# Interface mutations in a minibinder against toxin Doc

A small alanine on a helix of Doc, a toxin from Streptomyces, marked the site studied here, presenting both its methyl group and its backbone to a 74-residue minibinder.

Target sequence: MSEPLYVDVSWLLDVQGIALGHDDVSVTDYSSLVAAVARHKTRTPTLAESNPDAAWRAAALLHTIVRLEPLPHRNSLFVAFVTTQYLDQSGEGIDPPYGALSDLIRKARETRLKIYDIADTLRSWRI

Starting binder sequence: DDDDDDDDDDDDDDGGILRGMTRRERRRFRRFKRDLNQARRKILKLAEDYGMPPEETKEVLKNIKMELNRRFYN

Predicted complex (target, then binder):
Amino acid sequence: MSEPLYVDVSWLLDVQGIALGHDDVSVTDYSSLVAAVARHKTRTPTLAESNPDAAWRAAALLHTIVRLEPLPHRNSLFVAFVTTQYLDQSGEGIDPPYGALSDLIRKARETRLKIYDIADTLRSWRI
Amino acid sequence: DDDDDDDDDDDDDDGGILRGMTRRERRRFRRFKRDLNQARRKILKLAEDYGMPPEETKEVLKNIKMELNRRFYN
Repeated sequence: MSEPLYVDVSWLLDVQGIALGHDDVSVTDYSSLVAAVARHKTRTPTLAESNPDAAWRAAALLHTIVRLEPLPHRNSLFVAFVTTQYLDQSGEGIDPPYGALSDLIRKARETRLKIYDIADTLRSWRI
Repeated sequence: DDDDDDDDDDDDDDGGILRGMTRRERRRFRRFKRDLNQARRKILKLAEDYGMPPEETKEVLKNIKMELNRRFYN
């Protein structure tokens, strides 16, 4: 156990390039990526969890990117790659049912789903 | 170039980085300060909307400044 994996804006931009191509990096809203990185690094979540795990930190990235929309389009695809890459690199990879990650991301965008709810869902998919 | 709005940021650099900066470097520094303010506002909005505790919010704001300082010096 376990130092948490902490990522930075460069890591997010690398994921964007792998998932979507590097040509659009210049139009990315950098301050939204900074906000997502800053939020996932917190030591104390807003809910009853006493110690943030990889699922909570992935949920912080997912929620913040979905709400702030750093890209002009394809933010849902971007956040799906961010979430899976973060969890894989944390050693907490997921195997969601077909379409379930897309549904979770849509729900996070369209409702007031909180980081805690997102994290619980991600934990339910852990390999 | 209009610089008045950019001068309300106030103390990221007292170690001499502004001393000796060209006008291009000062503009780049002001843009980084704008990025800082934009990220702060976004986090404060999320904190209000989702009930983030004040102590967590302060930590996130500190983390924003650290991330932008890394970019500026790289």

All structures and effects on binding were computed, and none was tested experimentally.

In the starting model, the binder's second helix crossed that alanine, target A38, along with the neighboring V34, K41 and T42. Its first helix ran from target D29 and S31 to a basic patch formed by H63, R67 and R112. Each variant was built on and compared with the baseline, meaning the best design up to that point, and mutations were carried forward only when the variant scored above it.

## K42->Q

Binder K42, on the first helix, formed a salt bridge with target D29, hydrogen-bonded to S31 and S32, and lay against L68. With glutamine in its place, predicted binding was weaker. Q42 still reached target L68 and hydrogen-bonded to D29, but the charge pairing and the serine bonds were gone, which probably explained the decline.

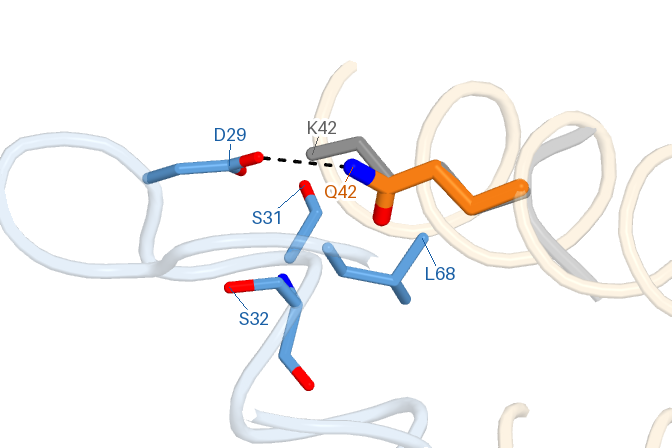
Binder K42->Q, with the old side chain in gray, the new one in orange, and target D29, S31, S32 and L68 in blue. In every panel, a dashed line is a polar contact in that particular model; only those that persist from model to model count as bonds in the text.

## A39->R

Arginine replaced binder A39, a first-helix residue resting against target S31 and V34. The mutation was predicted to be severely damaging. The binder could no longer be placed reliably, suggesting that a long, charged side chain did not fit where the helices approached closely.

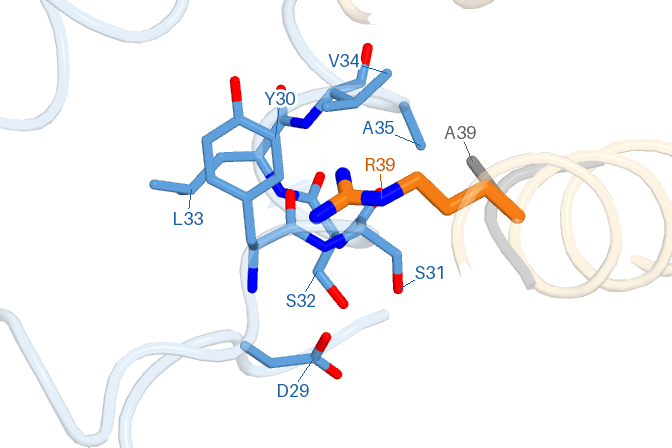
Binder A39->R overlaid on the baseline pose, near target S31, V34 and A35.

## N63->Q

On the second helix, binder N63 touched target A38 and hydrogen-bonded to its backbone. The glutamine variant scored far below the baseline. Q63 contacted target A38 and K41 without making the backbone bond, and binder E59 lost its hold on target R43. The extra methylene probably carried the amide past its partner.

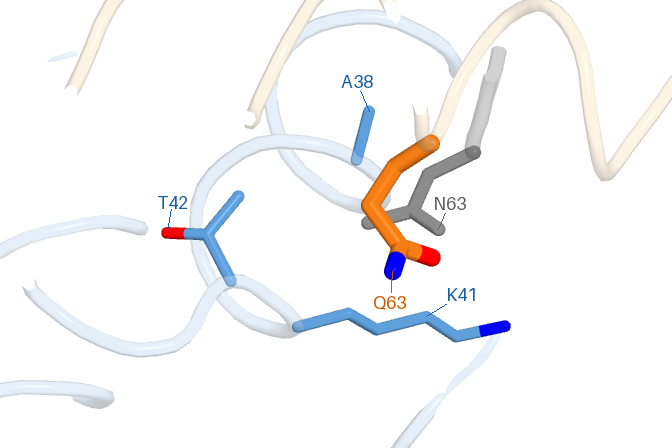
Binder N63->Q beside target A38, K41 and T42.

## K42->N + E56->T + E59->Y + R71->F

This variant altered binder K42, the partner of target D29, and part of the second helix. There, E56 touched target T42, E59 engaged T42 and R43, and R71 lay against Y30. Together the mutations were expected to reduce affinity sharply. No dependable binding arrangement emerged. Loss of the lysine may have contributed, as in K42->Q, but the effects could not be separated.

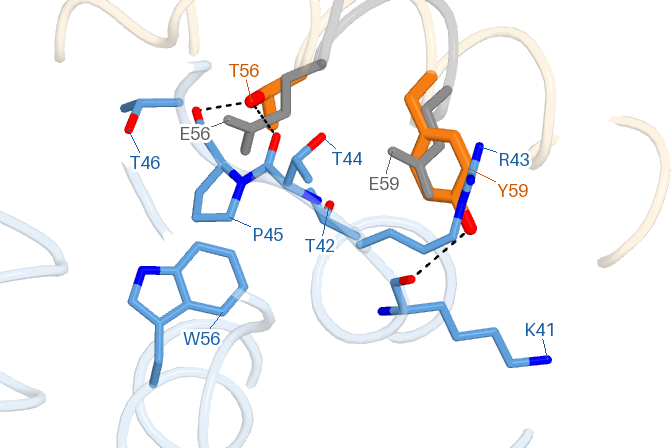
Binder E56->T + E59->Y, with target residues including T42, R43 and T44.

## V60->I

Binder V60, which sat on the second helix against target A38 and R39, was enlarged to isoleucine. The change was predicted to be advantageous, and the variant became the baseline. I60 preserved those contacts and also reached target T42. Its added carbon appeared to fill spare room while retaining the branched, nonpolar character of valine.

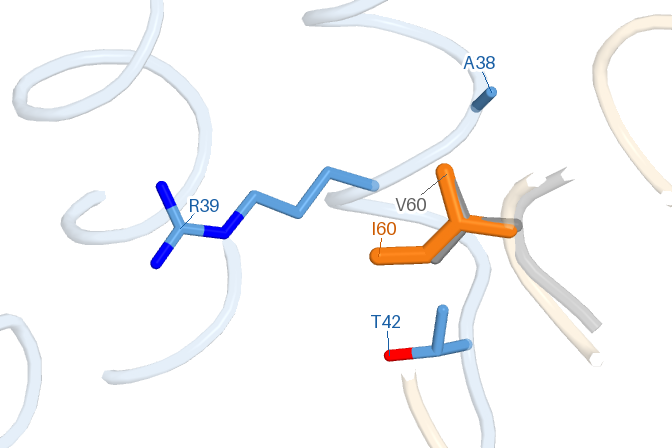
Binder V60->I with target A38, R39 and T42.

## N63->D

Aspartate was substituted for binder N63, the residue bonded to the backbone of target A38. Predicted binding was much weaker, and the model gave no reliable placement. Although similar in shape to asparagine, aspartate cannot donate a hydrogen bond to a backbone carbonyl, and it probably left a poorly satisfied charge at the interface.

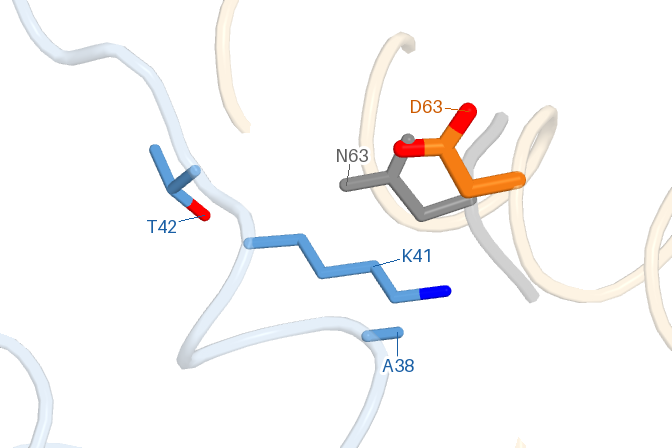
Binder N63->D near target A38, K41 and T42.

## E59->Q

In the baseline, binder E59 reached from the second helix to the target loop spanning T42 to T44, making a salt bridge with R43 and hydrogen bonds to T44 and the loop backbone. Glutamine was predicted to be tolerated, with no clear gain, and was not retained. Q59 kept the hydrogen bonds without the salt bridge, while binder E56 gained contacts with target R39 and W56. Either the charge at position 59 mattered little or the new contacts compensated.

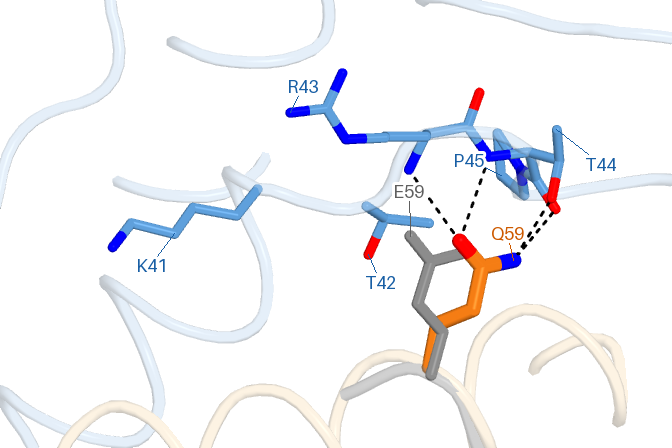
Binder E59->Q alongside target T42, R43 and T44.

## D3->E + D49->E + Y50->F + R71->I

Binder D3, in the acidic N-terminal tail, had no persistent target contact. On the first helix, D49 made a backbone hydrogen bond with target R112, and Y50 lay against H63, R67 and R112 while hydrogen-bonding to R67. Binder R71, on the second helix, only grazed target S10 and Y30. The combination was expected to enhance affinity, and all four mutations entered the baseline.

E49 formed salt bridges with target R67 and R112, F50 preserved the ring packing, and I71 met target V9, while E3 remained unengaged. The longer acid plausibly reached the arginines more easily, and isoleucine suited a nonpolar neighbor, but no single mutation could be credited.

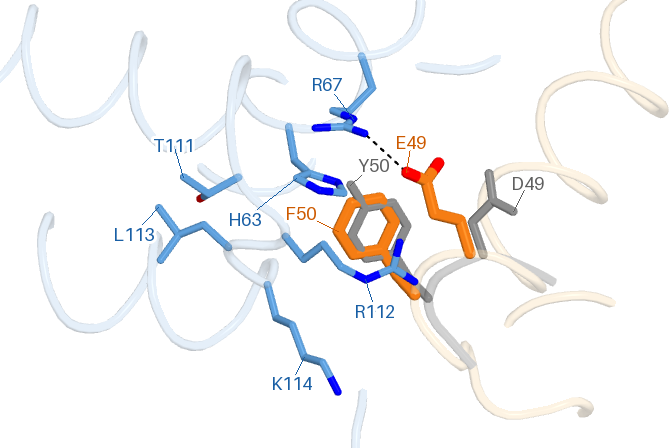
Binder D49->E + Y50->F with target H63, R67 and R112.

## K42->A + F50->H + E59->S + E67->H

These mutations spanned both binder helices. K42 had paired with target D29, F50 had occupied the basic patch, E59 had bonded to the loop at R43 and T44, and E67 had touched V37 and formed a salt bridge with K41. The variant scored far below the baseline and had no well-defined position on the target. Removing several anchors at once was the likely cause, although their individual weights were unknown.

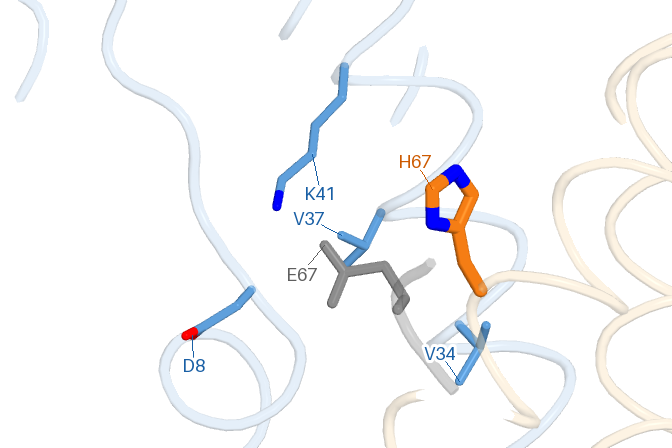
Binder E67->H overlaid on the baseline pose, with target D8, V34, V37 and K41.

## F50->I

The ring of binder F50, in contact with target H63, R67 and R112, was exchanged for the branched side chain of isoleucine. This was predicted to be highly damaging. I50 retained only H63, suggesting that a broad, flat ring was needed to lie against the arginines as well.

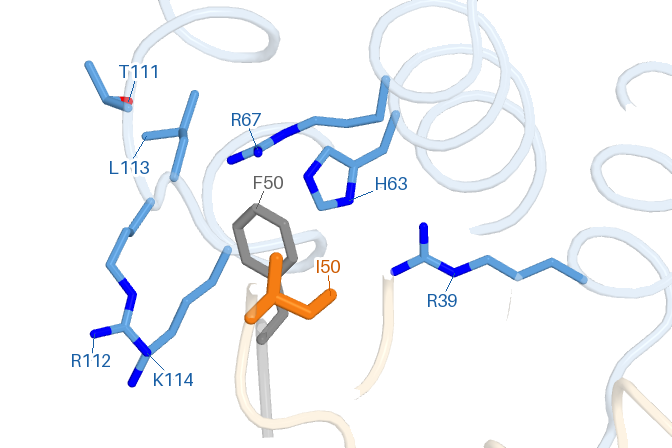
Binder F50->I among target residues including H63, R67 and R112.

## N63->Q on the updated baseline

Binder N63 still hydrogen-bonded to the backbone of target A38 when glutamine was introduced in this background. Predicted binding was weaker. As before, Q63 touched target A38 and K41 but lacked the backbone bond, and binder E59 lost part of its grip on the target loop. The repetition pointed to a local constraint on side-chain length.

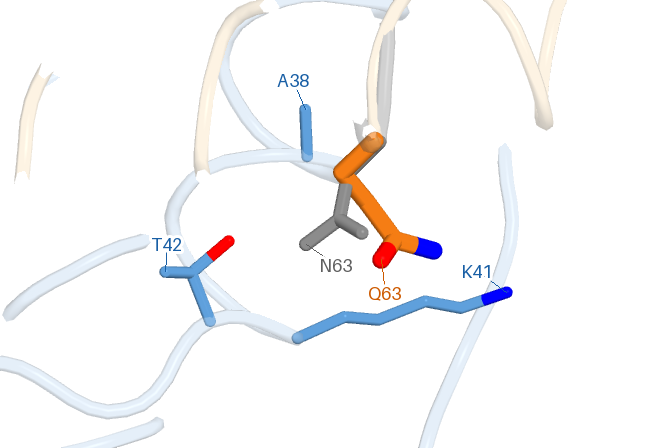
Binder N63->Q with target A38, K41 and T42.

## L46->N

Binder L46, which leaned on target R67 from the first helix, was changed to asparagine. The mutation was expected to reduce affinity greatly, and the complex could not be modeled with confidence. A shorter, polar side chain was probably a poor match for the hydrocarbon stem of the arginine.

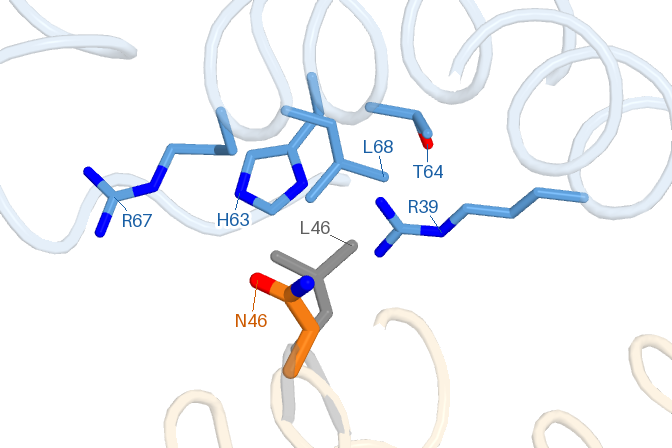
Binder L46->N near target H63, T64, R67 and L68.

## D35->N

At the edge of the interface, binder D35 on the first helix made only glancing contact with target S31. Its amide counterpart, asparagine, scored above the baseline and was carried forward. N35 merely brushed target D29, Y30 and S31. Elsewhere, binder E56 gained contact with target T44, and binder Q38 lost a hydrogen bond to S31. These contacts did not readily explain the gain, although removing a negative charge near target D29 may have eased repulsion.

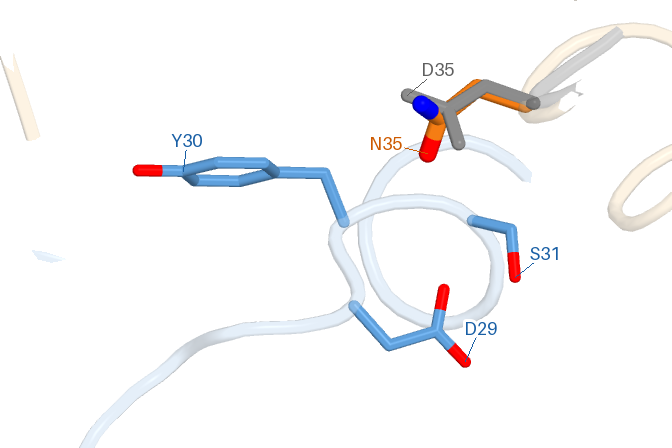
Binder D35->N beside target D29, Y30 and S31.

## F50->Y

This mutation restored the original hydroxyl to binder F50, whose ring lay against target H63, R67 and R112. Predicted binding was essentially unchanged, so phenylalanine stayed. Y50 contacted H63 and R112 and hydrogen-bonded to R67. The ring thus appeared to matter more than the hydroxyl, and the earlier gain that included Y50->F probably arose from the accompanying mutations.

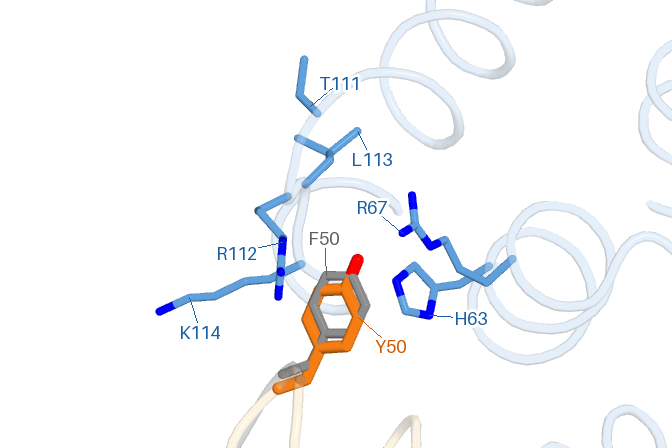
Binder F50->Y with target H63, R67 and R112.

## N63->D on the updated baseline

With N35 in place, binder N63, the partner of the target A38 backbone, was again changed to aspartate. The substitution was predicted to be strongly damaging. This time the binder could be placed, and D63 touched A38 without hydrogen-bonding to it, while binder I60 and E56 lost contact with target T42 and T44, respectively. This supported the inference that position 63 needed a donor of the proper length.

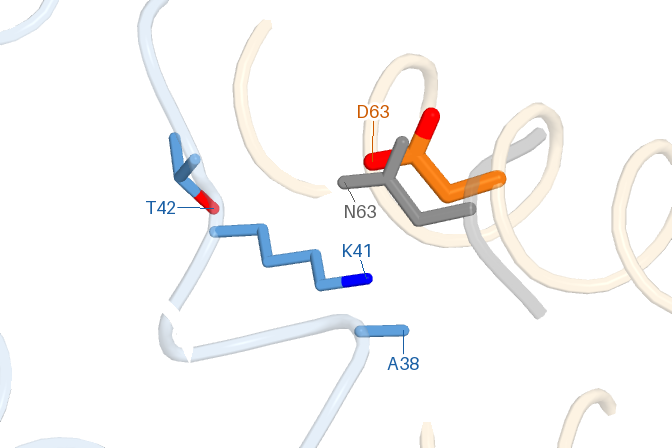
Binder N63->D next to target A38, K41 and T42.

## L46->M

Methionine replaced binder L46, which contacted target R67 and L68 in this baseline. The variant scored about level with the baseline and was not adopted. M46 extended to target H63 and T64 as well, but the wider contact brought no net benefit, perhaps because a flexible side chain costs more to immobilize. Taken with L46->N, this suggested that nonpolar bulk mattered more than exact shape.

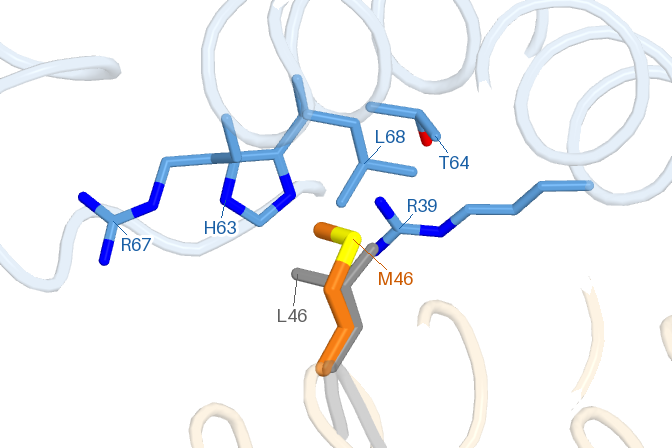
Binder L46->M among target H63, T64, R67 and L68.

## N35->I + Q38->P + I43->F + F50->L

All of these positions lay on the binder's first helix. N35 and Q38 skimmed the target around D29 and S31, I43 rested on A35, and F50 contacted H63, R67 and R112. The set was expected to reduce affinity.

I35 engaged target S31, P38 remained peripheral, and F43 contacted R39 in place of A35. L50 gained a backbone hydrogen bond with target K114 but lost R67, and binder K42 lost its bonds to S31 and S32. Proline may have distorted the helix, and removal of the ring at position 50 may have added to the cost, but neither effect was isolated.

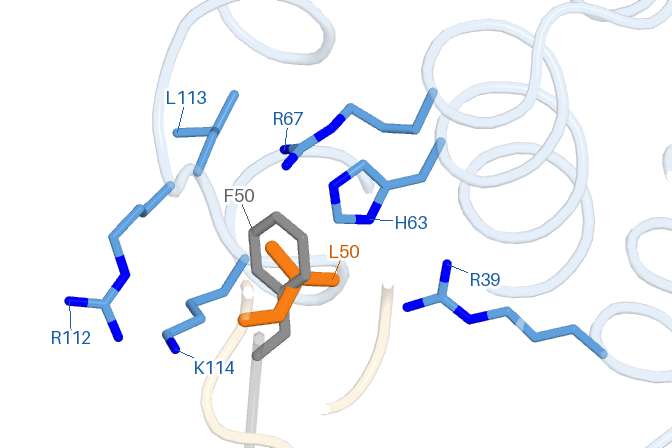
Binder F50->L with target residues including H63, R67, R112 and K114.

## D1->N + N35->L + E48->R + F50->Y

Binder D1 in the tail and E48 on the first helix had no lasting target contacts, whereas N35 bordered target D29, Y30 and S31, and F50 sat in the basic patch. The combination was predicted to be tolerated without improving on the baseline, which was kept. N1 and R48 stayed unengaged, L35 settled against target S31, Y50 hydrogen-bonded to R67, and binder A39 regained contact with target V34. Unless opposing effects canceled, position 35 appeared to accept an uncharged residue other than asparagine.

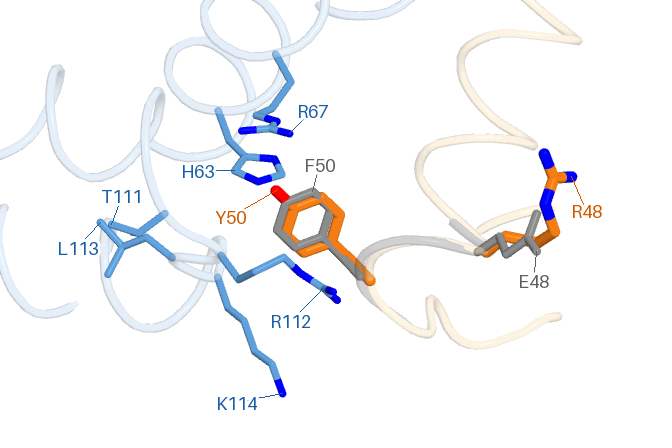
Binder E48->R + F50->Y near target H63, R67 and R112.

## The resulting design

The best design overall was the baseline established by D35->N. It differed from the start by D3->E + D35->N + D49->E + Y50->F + V60->I + R71->I. Its predicted binding was far stronger than that of the starting design, and its interface was modeled with confidence.

Final binder sequence: DDEDDDDDDDDDDDGGILRGMTRRERRRFRRFKRNLNQARRKILKLAEEFGMPPEETKEILKNIKMELNRIFYN

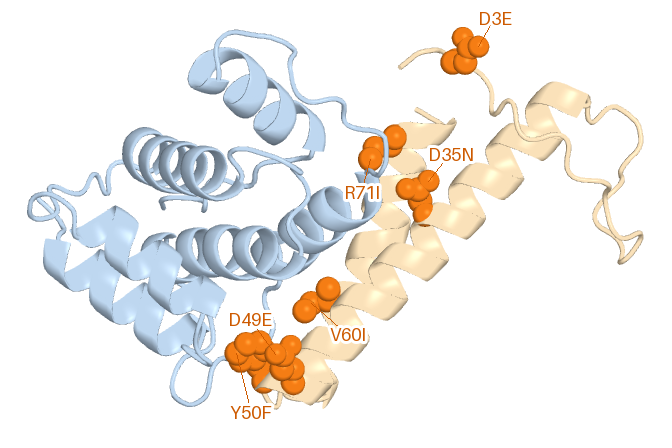
The whole final complex, with the target in pale blue, the binder in pale orange, and side chains that differ from the start as orange spheres.

## What the predictions favored against Doc

On the binder's first helix, the predictions favored lysine at 42 to engage target D29, S31 and S32, a small residue at 39, and leucine or methionine at 46 against target R67 and L68. Position 50 was best served by phenylalanine or tyrosine, lying in the patch of target H63, R67 and R112. An uncharged residue was preferred to aspartate at 35, near target D29.

On the binder's second helix, the strictest preference was for asparagine at 63, bonded to the backbone of target A38, with isoleucine at 60 filling the adjacent space. Glutamate or glutamine at 59 supplied hydrogen bonds to the target loop at R43 and T44. Binder I64 and L68 covered target V34, and binder E67 paired with target K41, although none of these was varied alone. Isoleucine at 71, like glutamate at 49 on the first helix, was supported only as part of a combination.

The predictions argued against a long, charged residue at binder position 39, loss of the positive charge at 42, a short polar residue at 46, an aliphatic replacement for the ring at 50, and a longer or acidic side chain at 63.